Scientist: The target is a bacterial thioredoxin: MKVLNQDEIKNVMSSGSGIVYFGAPWCKDCKFAKPILEELEKAYLNINFYDVNVDDSEGVRDEYAIRHIPTIFYLKDGKEIYDRVVEPRSKSSIEEGIKKLM

The starting binder is an antibody Fv: VH: EVQLVQSGAEVKKPGASVKVSCKASGYTFTKHQIHWVRQAPGQGLEWIGGIPPKSGFTKYRQKFQGRVTMTADTSTSTVYMELSSLRSEDTAVYYCARGRNYSSDSDDDKGLDVWGQGTLVTVSS VL: DVQVTQSPSSLSASVGDRVTITCRSSQSLVDVDGTNYLSWYLHKPGKAPQLLIYEASTRASGVPDRFSGSGSGTDFTLTISSLQPEDFATYYCMQDFTDSDTFGQGTKVEIK

Here is the predicted structure of the unmutated complex.
């Protein structure tokens, strides 16, 4: 997945399309979600998959109302077109939003 | 010397809130999570939740979700746990404990390696 | 939720005895790198808990050699090779494979 810096996060969240994953290396629940997203990226070649490390990204918690990680956004032209997925426990819960981006 | 020093005992009535502090010293505060664990009389240890102090992305045990708030103040190296809508079954000793190291060369969890002295919270009419 | 269950719930032993406590998890605690996210704690009334073993088998700093941990996946064991007077306490296993930690019910080790 493409790792976003601070300026790229602002750009993607305001006008971009695809999946935006918010996580951290210390997050053990992220060890479940991230490999699934990497697998899905290979299956959905026409969809952008973005990676945000919350420790390297100032202010994202408050700006995007993120309370828990991992959190997955589904964007089309900067708009959430599917409810964000928080702390997913299955591949199917992640994949449902991807199908809405197609 | 790594230490966690907690605030003193509290007596509360049902329906009130309590806020317990945990002051860390002897290490880089932002490099470790702080966890909260309680023990009610005659019961085992119960994990409540944890906070990574830098980002503040808390995790709570489901049964406490909506009643517990953990915050960190990096300027004072202090974590706070607030538990609201207190009931008699919330009577317990509350511990803070140091957890996961965030260092770039290790994402391994060394368990809860340093513990505070405990804070007795008594909820009674 | 990941559940961990200890056995026995209590035991009586004498100084010098070998003591074995087991912990069983409802799911595997081993990560892809072979790390087992299981730790063991000692707890005495009126004192803070003390970490004994982390990653299933690694002794924490300052913990005597008589304490050892073993096991992988779902089945774990704490062994005290020769029980000392200060070892009469309640012992807990804890999983931290997920971000929601879970303690076992505890095993009380009492003097015979």
């Amino acid at each position: 997945m493409k790792v976003l810096n601070q300026d790229e996060i602002k750009n993607v969240m305001s006008s971009g399309s695809g999946i935006v994953y918010f996580g951290a290396p210390w997050c053990k629940d992220c060890k479940f979600a991230k490999p699934i997203l990497e697998e899905l990226e290979k299956a959905y070649l026409n969809i952008n998959f973005y990676d945000v490390n919350v420790d390297d990204s100032e202010g994202v918690r408050d700006e995007y109302a993120i309370r828990h990680i991992p959190t997955i956004f589904y964007l089309k032209d900067g708009k959430e077109i599917y409810d964000r997925v928080v702390e997913p426990r299955s591949k199917s819960s992640i994949e449902e939003g991807i199908k809405k981006l197609m | 010397e790594v230490q966690l020093v907690q605030s003193g005992a509290e007596v509360k009535k049902p329906g009130a809130s309590v806020k317990v502090s945990c002051k860390a010293s002897g290490y880089t505060f932002t490099k470790h999570q702080i966890h909260w664990v309680r023990q009610a009389p005659g019961q085992g240890l119960e994990w409540i939740g944890g906070i990574p102090p830098k980002s503040g992305f808390t995790k709570y045990r489901q049964k406490f979700q909506g009643r517990v708030t953990m915050t960190a103040d990096t300027s004072t190296s202090t974590v706070y746990m607030e538990l609201s809508s207190l009931r008699s079954e919330d009577t317990a000793v509350y511990y803070c404990a140091r957890g996961r190291n965030y260092s770039s060369d290790s994402d391994d969890d060394k368990g809860l390696d340093v513990w505070g002295q405990g804070t007795l919270v008594t909820v009674s009419s | 939720d990941v559940q961990v269950t200890q056995s026995p719930s209590s035991l009586s032993a004498s100084v010098g005895d070998r003591v074995t406590i087991t912990c069983r998890s409802s799911q595997s605690l081993v990560d892809v790198d072979g790390t087992n996210y299981l730790s063991w704690y000692l707890h005495k009334p009126g004192k803070a808990p003390q970490l004994l073993i982390y990653e299933a088998s690694t002794r924490a700093s300052g913990v005597p050699d008589r304490f050892s941990g073993s096991g992988s996946g779902t089945d774990f064991t704490l062994t005290i090779s020769s029980l000392q007077p200060e070892d009469f306490a309640t012992y807990y296993c804890m999983q931290d494979f997920t971000d929601s930690d879970t303690f076992g019910q505890g095993t009380k080790v009492e003097i015979k």

Where do they meet?

Colleague: I'll mark binder residues HC or LC for heavy or light chain and leave target residues unprefixed, numbering each chain sequentially. The site includes Trp26, the charged Lys28, Asp29, Lys31 and Glu87, and a largely nonpolar patch around Val54, Ile66 and Ile69, bordered by Arg61. Every structure and binding outcome here comes from computation, not experiment.

Scientist: The first step swaps HC Phe57 to Trp, HC Arg100 to Gly and HC Tyr102 to Lys. What happens?

Colleague: HC Phe57 covers the nonpolar patch, HC Arg100 lies against the similarly charged Lys28, and HC Tyr102 touches Trp26. Predicted affinity decreases. The variant has no reliable placement, so contacts cannot say which swap is responsible.

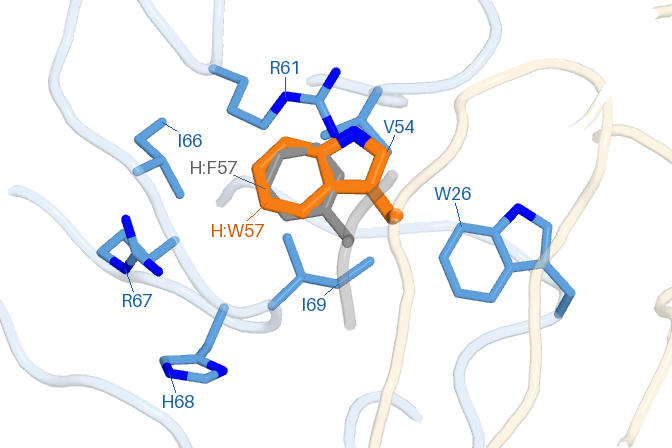
HC Phe57 to Trp near Val54, Arg61 and Ile69, with the old side chain gray, the new one orange and target residues blue. Each close-up shows one of several predicted models, with close polar atoms joined by dashes; a bond that most other predictions lack is treated as absent in the text.

Scientist: What about HC Phe57 to Gln, LC Tyr37 to Arg and LC Asp96 to Asn?

Colleague: Besides HC Phe57 on the patch, this changes LC Tyr37, which touches Lys28 and hydrogen-bonds to Lys31, and LC Asp96, whose backbone bonds to Lys28. The set is predicted to impair binding. The geometry is uncertain, but added positive charge probably suits those lysines poorly.

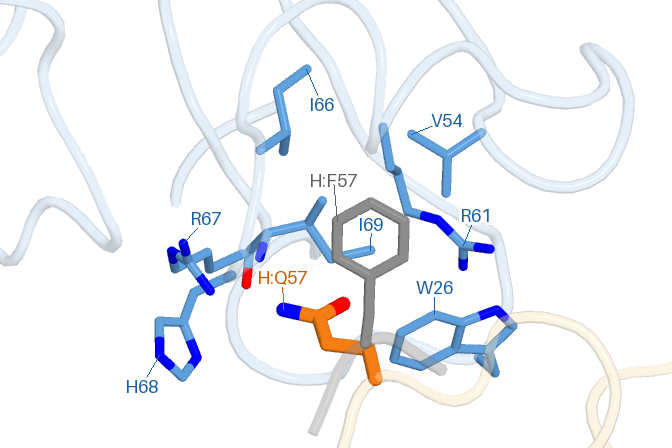
HC Phe57 to Gln, with Val54, Ile66 and Ile69.

Scientist: And HC Ser55 to Asp, HC Phe57 to Leu and LC Thr98 to Arg?

Colleague: The HC Ser55 backbone bonds to Arg61, beside HC Phe57's patch, while LC Thr98 grazes Lys28 and Asp29. Predicted affinity decreases, and no dependable arrangement emerges. Leucine may cover the patch less well than a ring, though either new charge could also matter.

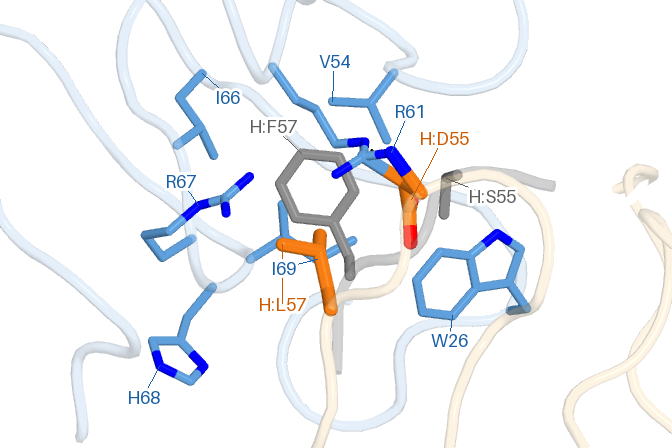
HC Phe57 to Leu and HC Ser55 to Asp, near Val54, Arg61 and Ile69.

Scientist: How do HC Tyr102 to Val, LC Asp31 to Thr and LC Asp99 to Asn fare?

Colleague: HC Tyr102 touches Trp26, LC Asp31 forms a salt bridge with Lys31, and LC Asp99 hydrogen-bonds to the backbone of Lys28 and Asp29. Predicted affinity is about unchanged, so the start remains the running best. Valine still meets Trp26, and asparagine bonds to Asp29 and the Lys28 and Ile69 backbones. Reduced repulsion from Asp29 may offset the loss of the Lys31 bridge and of one between HC Lys59 and Asp29.

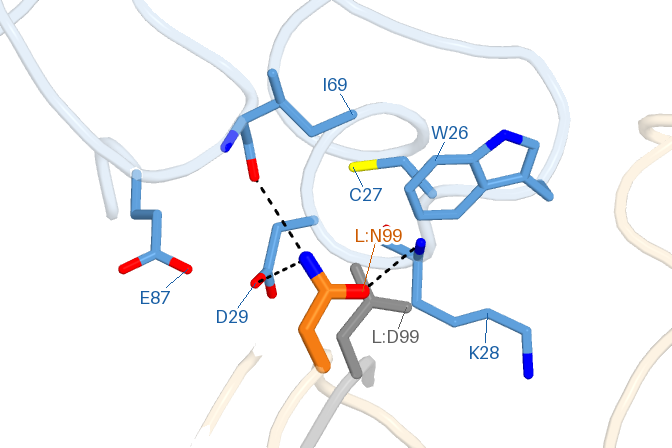
LC Asp99 to Asn, with Lys28, Asp29 and Ile69.

Scientist: Next come HC Pro52 to Thr, HC Arg100 to Lys and LC Asp99 to Tyr.

Colleague: The proline rests on Trp26, the arginine on Lys28, and the aspartate holds the backbone at Lys28 and Asp29. Predicted affinity decreases sharply. Without a trustworthy structure, I can only suspect that tyrosine is too bulky for that backbone site.

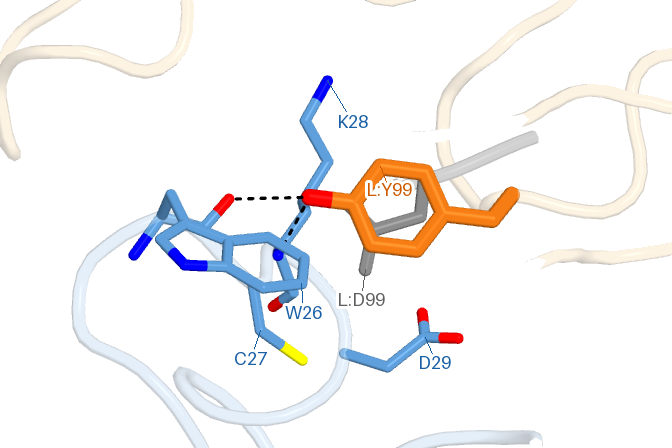
LC Asp99 to Tyr, beside Cys27, Lys28 and Asp29.

Scientist: Suppose HC Phe57 to Gln and LC Asp99 to Tyr come with HC Lys59 to His?

Colleague: HC Lys59 bridges Asp29 and Glu87 and bonds to the Ile69 backbone; the others hold the patch and the backbone around Lys28. This is predicted to impair binding severely. The placement is unresolved, plausibly because several anchors change at once.

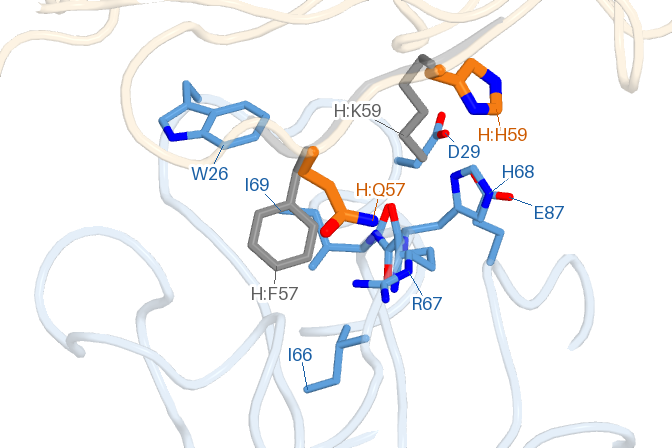
HC Phe57 to Gln and HC Lys59 to His, overlaid on the earlier design's pose near Asp29, Ile69 and Glu87.

Scientist: What of HC Gln33 to Ile, HC Pro52 to Gly and HC Ser55 to Ile?

Colleague: The glutamine brushes Trp26, the proline sits against it, and the serine's backbone bonds to Arg61. Predicted affinity decreases. Glycine might loosen the loop, but there are no reliable contacts to explain the result.

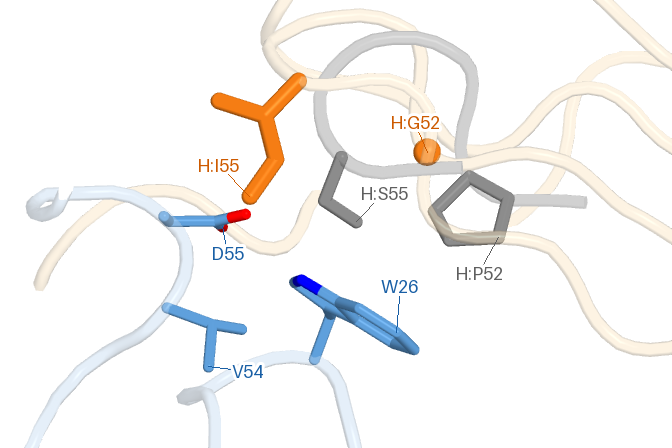
HC Ser55 to Ile and HC Pro52 to Gly, with Trp26, Val54 and Asp55.

Scientist: And HC Pro52 to Phe, HC Ser55 to Tyr and HC Lys59 to Tyr?

Colleague: These residues meet Trp26, Arg61 and the Asp29–Glu87 pair, respectively. There is a large decrease in predicted affinity, with no settled binding mode. Tyrosine cannot replace lysine's salt bridges, and the rings may crowd the loop.

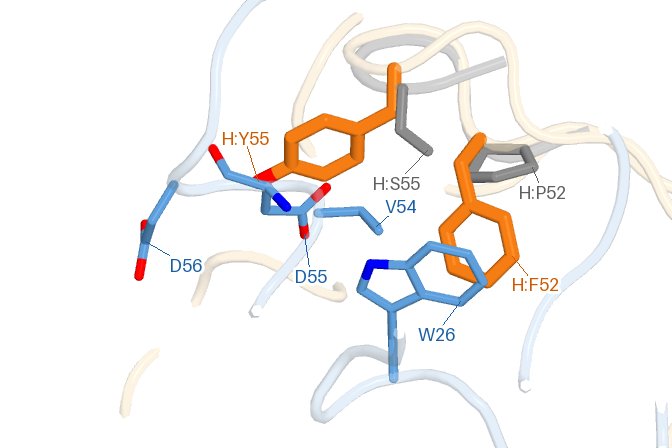
HC Ser55 to Tyr and HC Pro52 to Phe, overlaid on the earlier design's pose near Trp26 and Asp55.

Scientist: How about HC Phe57 to Trp, LC Asp31 to Leu and LC Ser100 to Arg?

Colleague: The phenylalanine covers the patch, the aspartate pairs with Lys31, and the serine has no lasting contact. Predicted affinity increases greatly, making this the running best. HC Trp57 spans the patch and reaches Trp26, LC Leu31 lies against Lys31 and Phe32, and LC Arg100 forms a salt bridge with Glu87. Broader nonpolar coverage and the new charge pair may both help, though no swap is isolated.

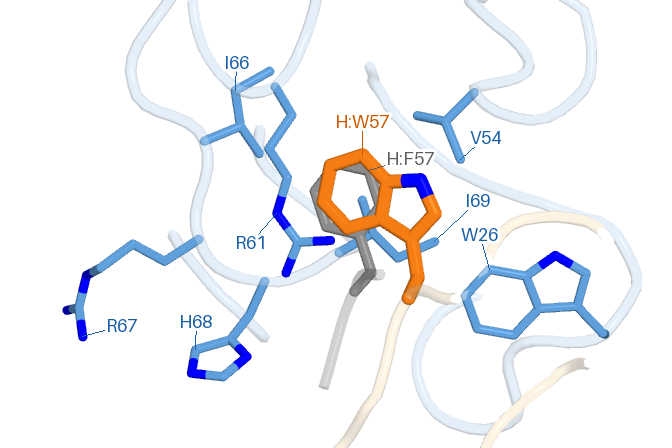
HC Phe57 to Trp, among Trp26, Val54, Arg61 and Ile69.

Scientist: From there, what do HC Ser55 to Arg, HC Lys59 to Ser and HC Arg100 to Glu do?

Colleague: HC Ser55 now bonds to Asp55, and HC Lys59 bridges Asp29 and Glu87. HC Arg100 bonds to the Pro25 backbone and touches Lys28 and Lys31. Together the swaps are predicted to impair binding. The new arginine reaches the Asp55 backbone and glutamate pairs with both lysines, but HC Ser59 holds nothing steadily, and HC Asp109 loses its bridge to Lys28. The losses apparently outweigh the gains.

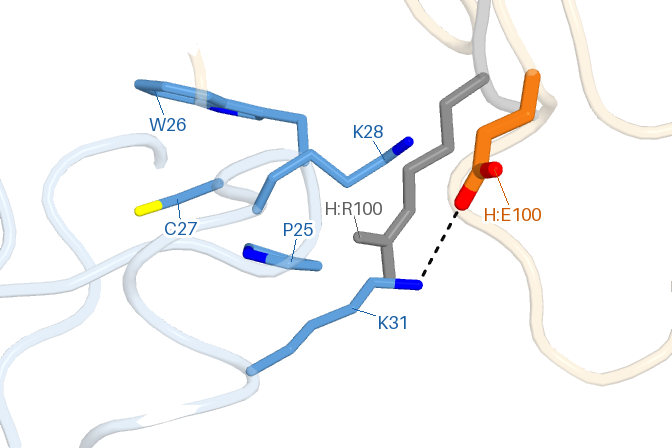
HC Arg100 to Glu, with Pro25, Lys28 and Lys31.

Scientist: Then HC Gly56 to His, LC Tyr37 to Arg and LC Asp99 to Glu?

Colleague: The glycine skims Arg61, the tyrosine bonds to Lys31, and the aspartate nestles against Cys27, Lys28 and Asp29. Predicted affinity decreases steeply, and the complex is poorly defined. Arginine may repel Lys31, while glutamate may be too long for the backbone site.

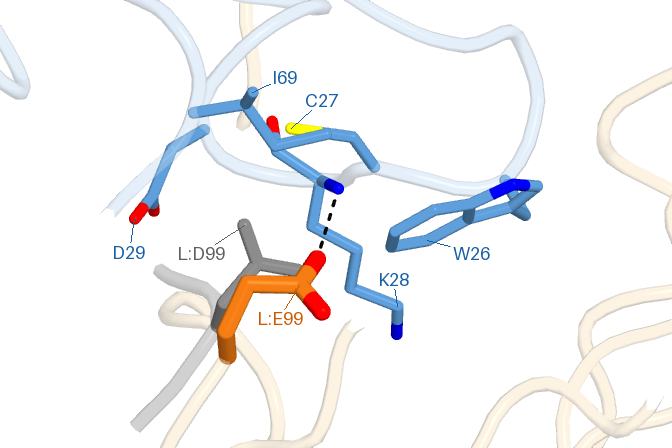
LC Asp99 to Glu, beside Cys27, Lys28 and Asp29.

Scientist: What follows from HC Pro52 to Met, HC Trp57 to Glu and HC Tyr102 to Leu?

Colleague: All the old residues touch Trp26, and HC Trp57 also covers the patch. The step is predicted to impair binding greatly. Each replacement still meets Trp26, and glutamate pairs with Arg61, but it gives up Val54, Ile66 and His68. A salt bridge seems a poor substitute for broad aromatic contact here.

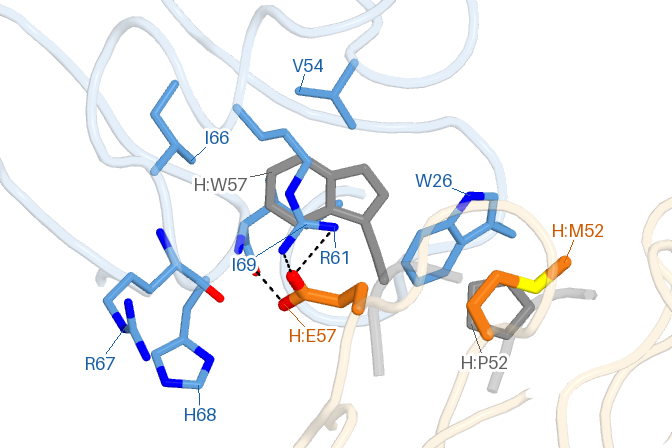
HC Trp57 to Glu and HC Pro52 to Met, with Trp26, Arg61 and Ile69.

Scientist: And HC Arg100 to Gln, LC Phe97 to Leu and LC Asp99 to Glu?

Colleague: The arginine contacts Pro25, Lys28 and Lys31, the phenylalanine meets Phe32, and the aspartate grips the Lys28–Asp29 backbone. Predicted affinity decreases by a wide margin. Glutamine bonds to Lys28, but leucine leaves Phe32 and glutamate loses the Asp29 hydrogen bonds. HC Lys59 also releases Asp29 and Ile69, suggesting that the longer acid disturbs a shared network.

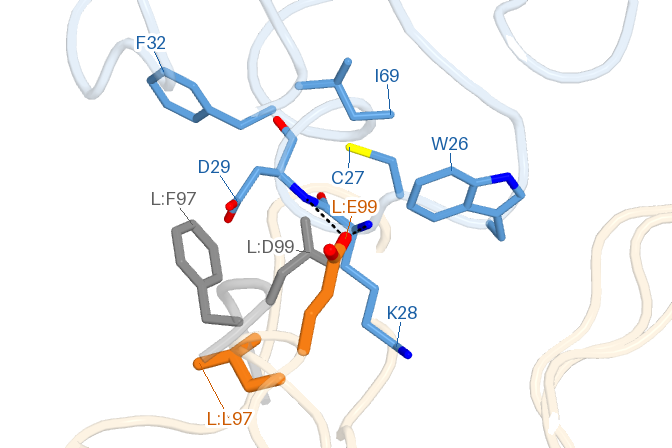
LC Asp99 to Glu and LC Phe97 to Leu, near Lys28, Asp29 and Phe32.

Scientist: What about HC Gln33 to Leu, HC Lys54 to His and HC Ser55 to Arg?

Colleague: In the running best, the glutamine bonds to the Trp26 backbone, the lysine has no stable partner, and the serine bonds to Asp55. These swaps are predicted to improve binding and are carried forward. HC Leu33 rests on Trp26, while HC His54 and HC Arg55 lie against Asp55 and bond to its backbone. The arginine also touches Glu58, so its charge may suit this acidic edge, but the contributions cannot be separated.

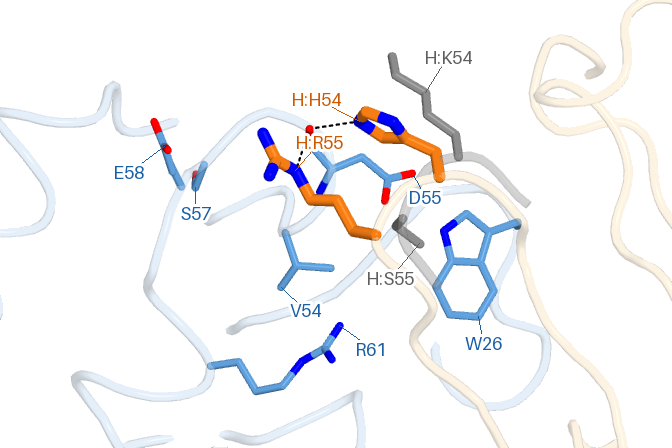
HC Ser55 to Arg and HC Lys54 to His, with Asp55, Glu58 and Arg61.

Scientist: Next are HC Pro52 to Asn, HC Lys110 to Thr and LC Val30 to Leu.

Colleague: Only the proline has a steady contact, with Trp26. Predicted affinity stays about level, and the running best stands. Asparagine keeps that contact, threonine just brushes Lys28, and leucine finds no partner. HC His54's bond to Asp55 and HC Asp109's bridge to Lys28 disappear, apparently at little net cost.

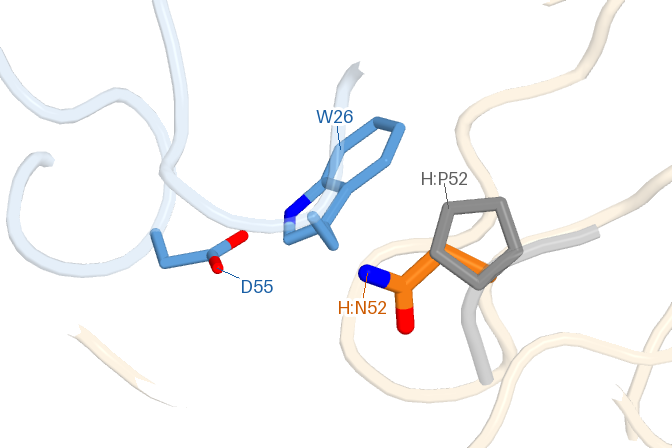
HC Pro52 to Asn, near Trp26 and Asp55.

Scientist: And HC Pro52 to Asn and LC Val30 to Leu with HC Arg100 to Gly?

Colleague: The proline meets Trp26 and the valine nothing steadily. HC Arg100 contacts Pro25, Trp26 and Lys28, close to the positive Lys31. Predicted affinity increases, and all three swaps enter the running best. Asparagine stays on Trp26, glycine makes no lasting contact, and HC Trp57 picks up His68. The previous step points toward the glycine swap, perhaps through relief of repulsion, although the variants also differ at HC position 110.

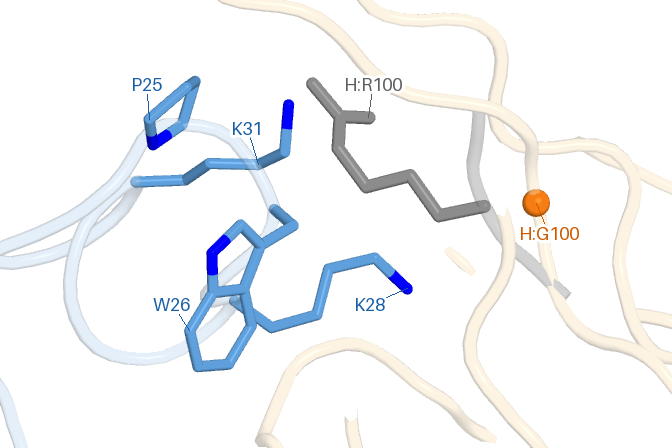
HC Arg100 to Gly, with Pro25, Trp26, Lys28 and Lys31.

Scientist: How do HC Leu33 to Tyr, LC Asp99 to Pro and LC Arg100 to Pro fare?

Colleague: The old residues hold Trp26, the Lys28–Asp29 backbone and Glu87, respectively. The combination is predicted to impair binding heavily, and no clear placement results. Prolines cannot supply those side-chain bonds and may distort the loop.

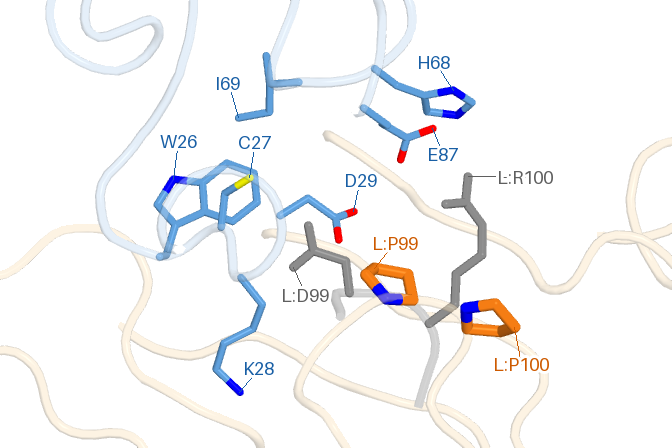
LC Asp99 to Pro and LC Arg100 to Pro, overlaid on the earlier design's pose near Lys28, Asp29 and Glu87.

Scientist: What about HC Ser104 to Ala, LC Phe97 to Leu and LC Asp99 to Pro?

Colleague: The serine has no regular partner, the phenylalanine touches Phe32, and the aspartate holds that same backbone. Predicted affinity decreases sharply. The structure is uncertain, but losing the aspartate's hydrogen bonds and the aromatic contact is a plausible cause.

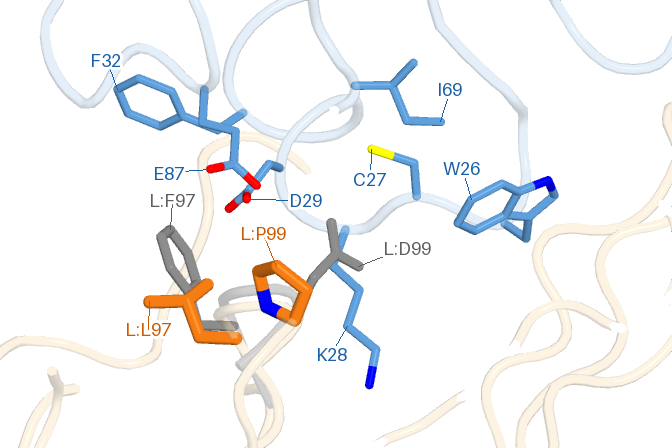
LC Asp99 to Pro and LC Phe97 to Leu, with Lys28, Asp29 and Phe32.

Scientist: Which design is best overall?

Colleague: The one from the step combining HC Asn52, HC Gly100 and LC Leu30: VH: EVQLVQSGAEVKKPGASVKVSCKASGYTFTKHLIHWVRQAPGQGLEWIGGINPHRGWTKYRQKFQGRVTMTADTSTSTVYMELSSLRSEDTAVYYCARGGNYSSDSDDDKGLDVWGQGTLVTVSS VL: DVQVTQSPSSLSASVGDRVTITCRSSQSLLLVDGTNYLSWYLHKPGKAPQLLIYEASTRASGVPDRFSGSGSGTDFTLTISSLQPEDFATYYCMQDFTDRDTFGQGTKVEIK

It also inherits HC Leu33, HC His54, HC Arg55, HC Trp57, LC Leu31 and LC Arg100. Its predicted affinity is far above the start's, and its interface is modelled with confidence.

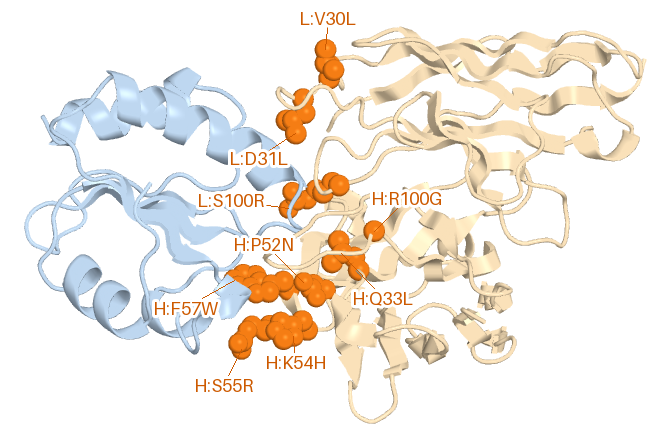
The final complex, with the target pale blue, the binder pale orange and side chains that differ from the start as orange spheres.

Scientist: So what does this target want from a binder?

Colleague: The predictions favor a large aromatic at HC 57, spanning Trp26 and the nonpolar patch, and a short hydrogen-bond acceptor at LC 99 for the backbone around Lys28. Aspartate serves there, and asparagine appears tolerated. They also favor matched charges: HC Lys59 facing Asp29 and Glu87, LC Arg100 facing Glu87, and acids such as HC Asp107, HC Asp109 and LC Asp96 facing Lys28 or Lys31. Around these, the best design puts HC Leu33 and HC Tyr102 on Trp26, LC Phe97 on Phe32, and HC His54 and HC Arg55 on Asp55.

They disfavor nonaromatic residues at HC 57, replacing HC Lys59, longer side chains or proline at LC 99, and probably positive charge beside the target's lysines. Because the swaps come in groups, each of these preferences is an inference.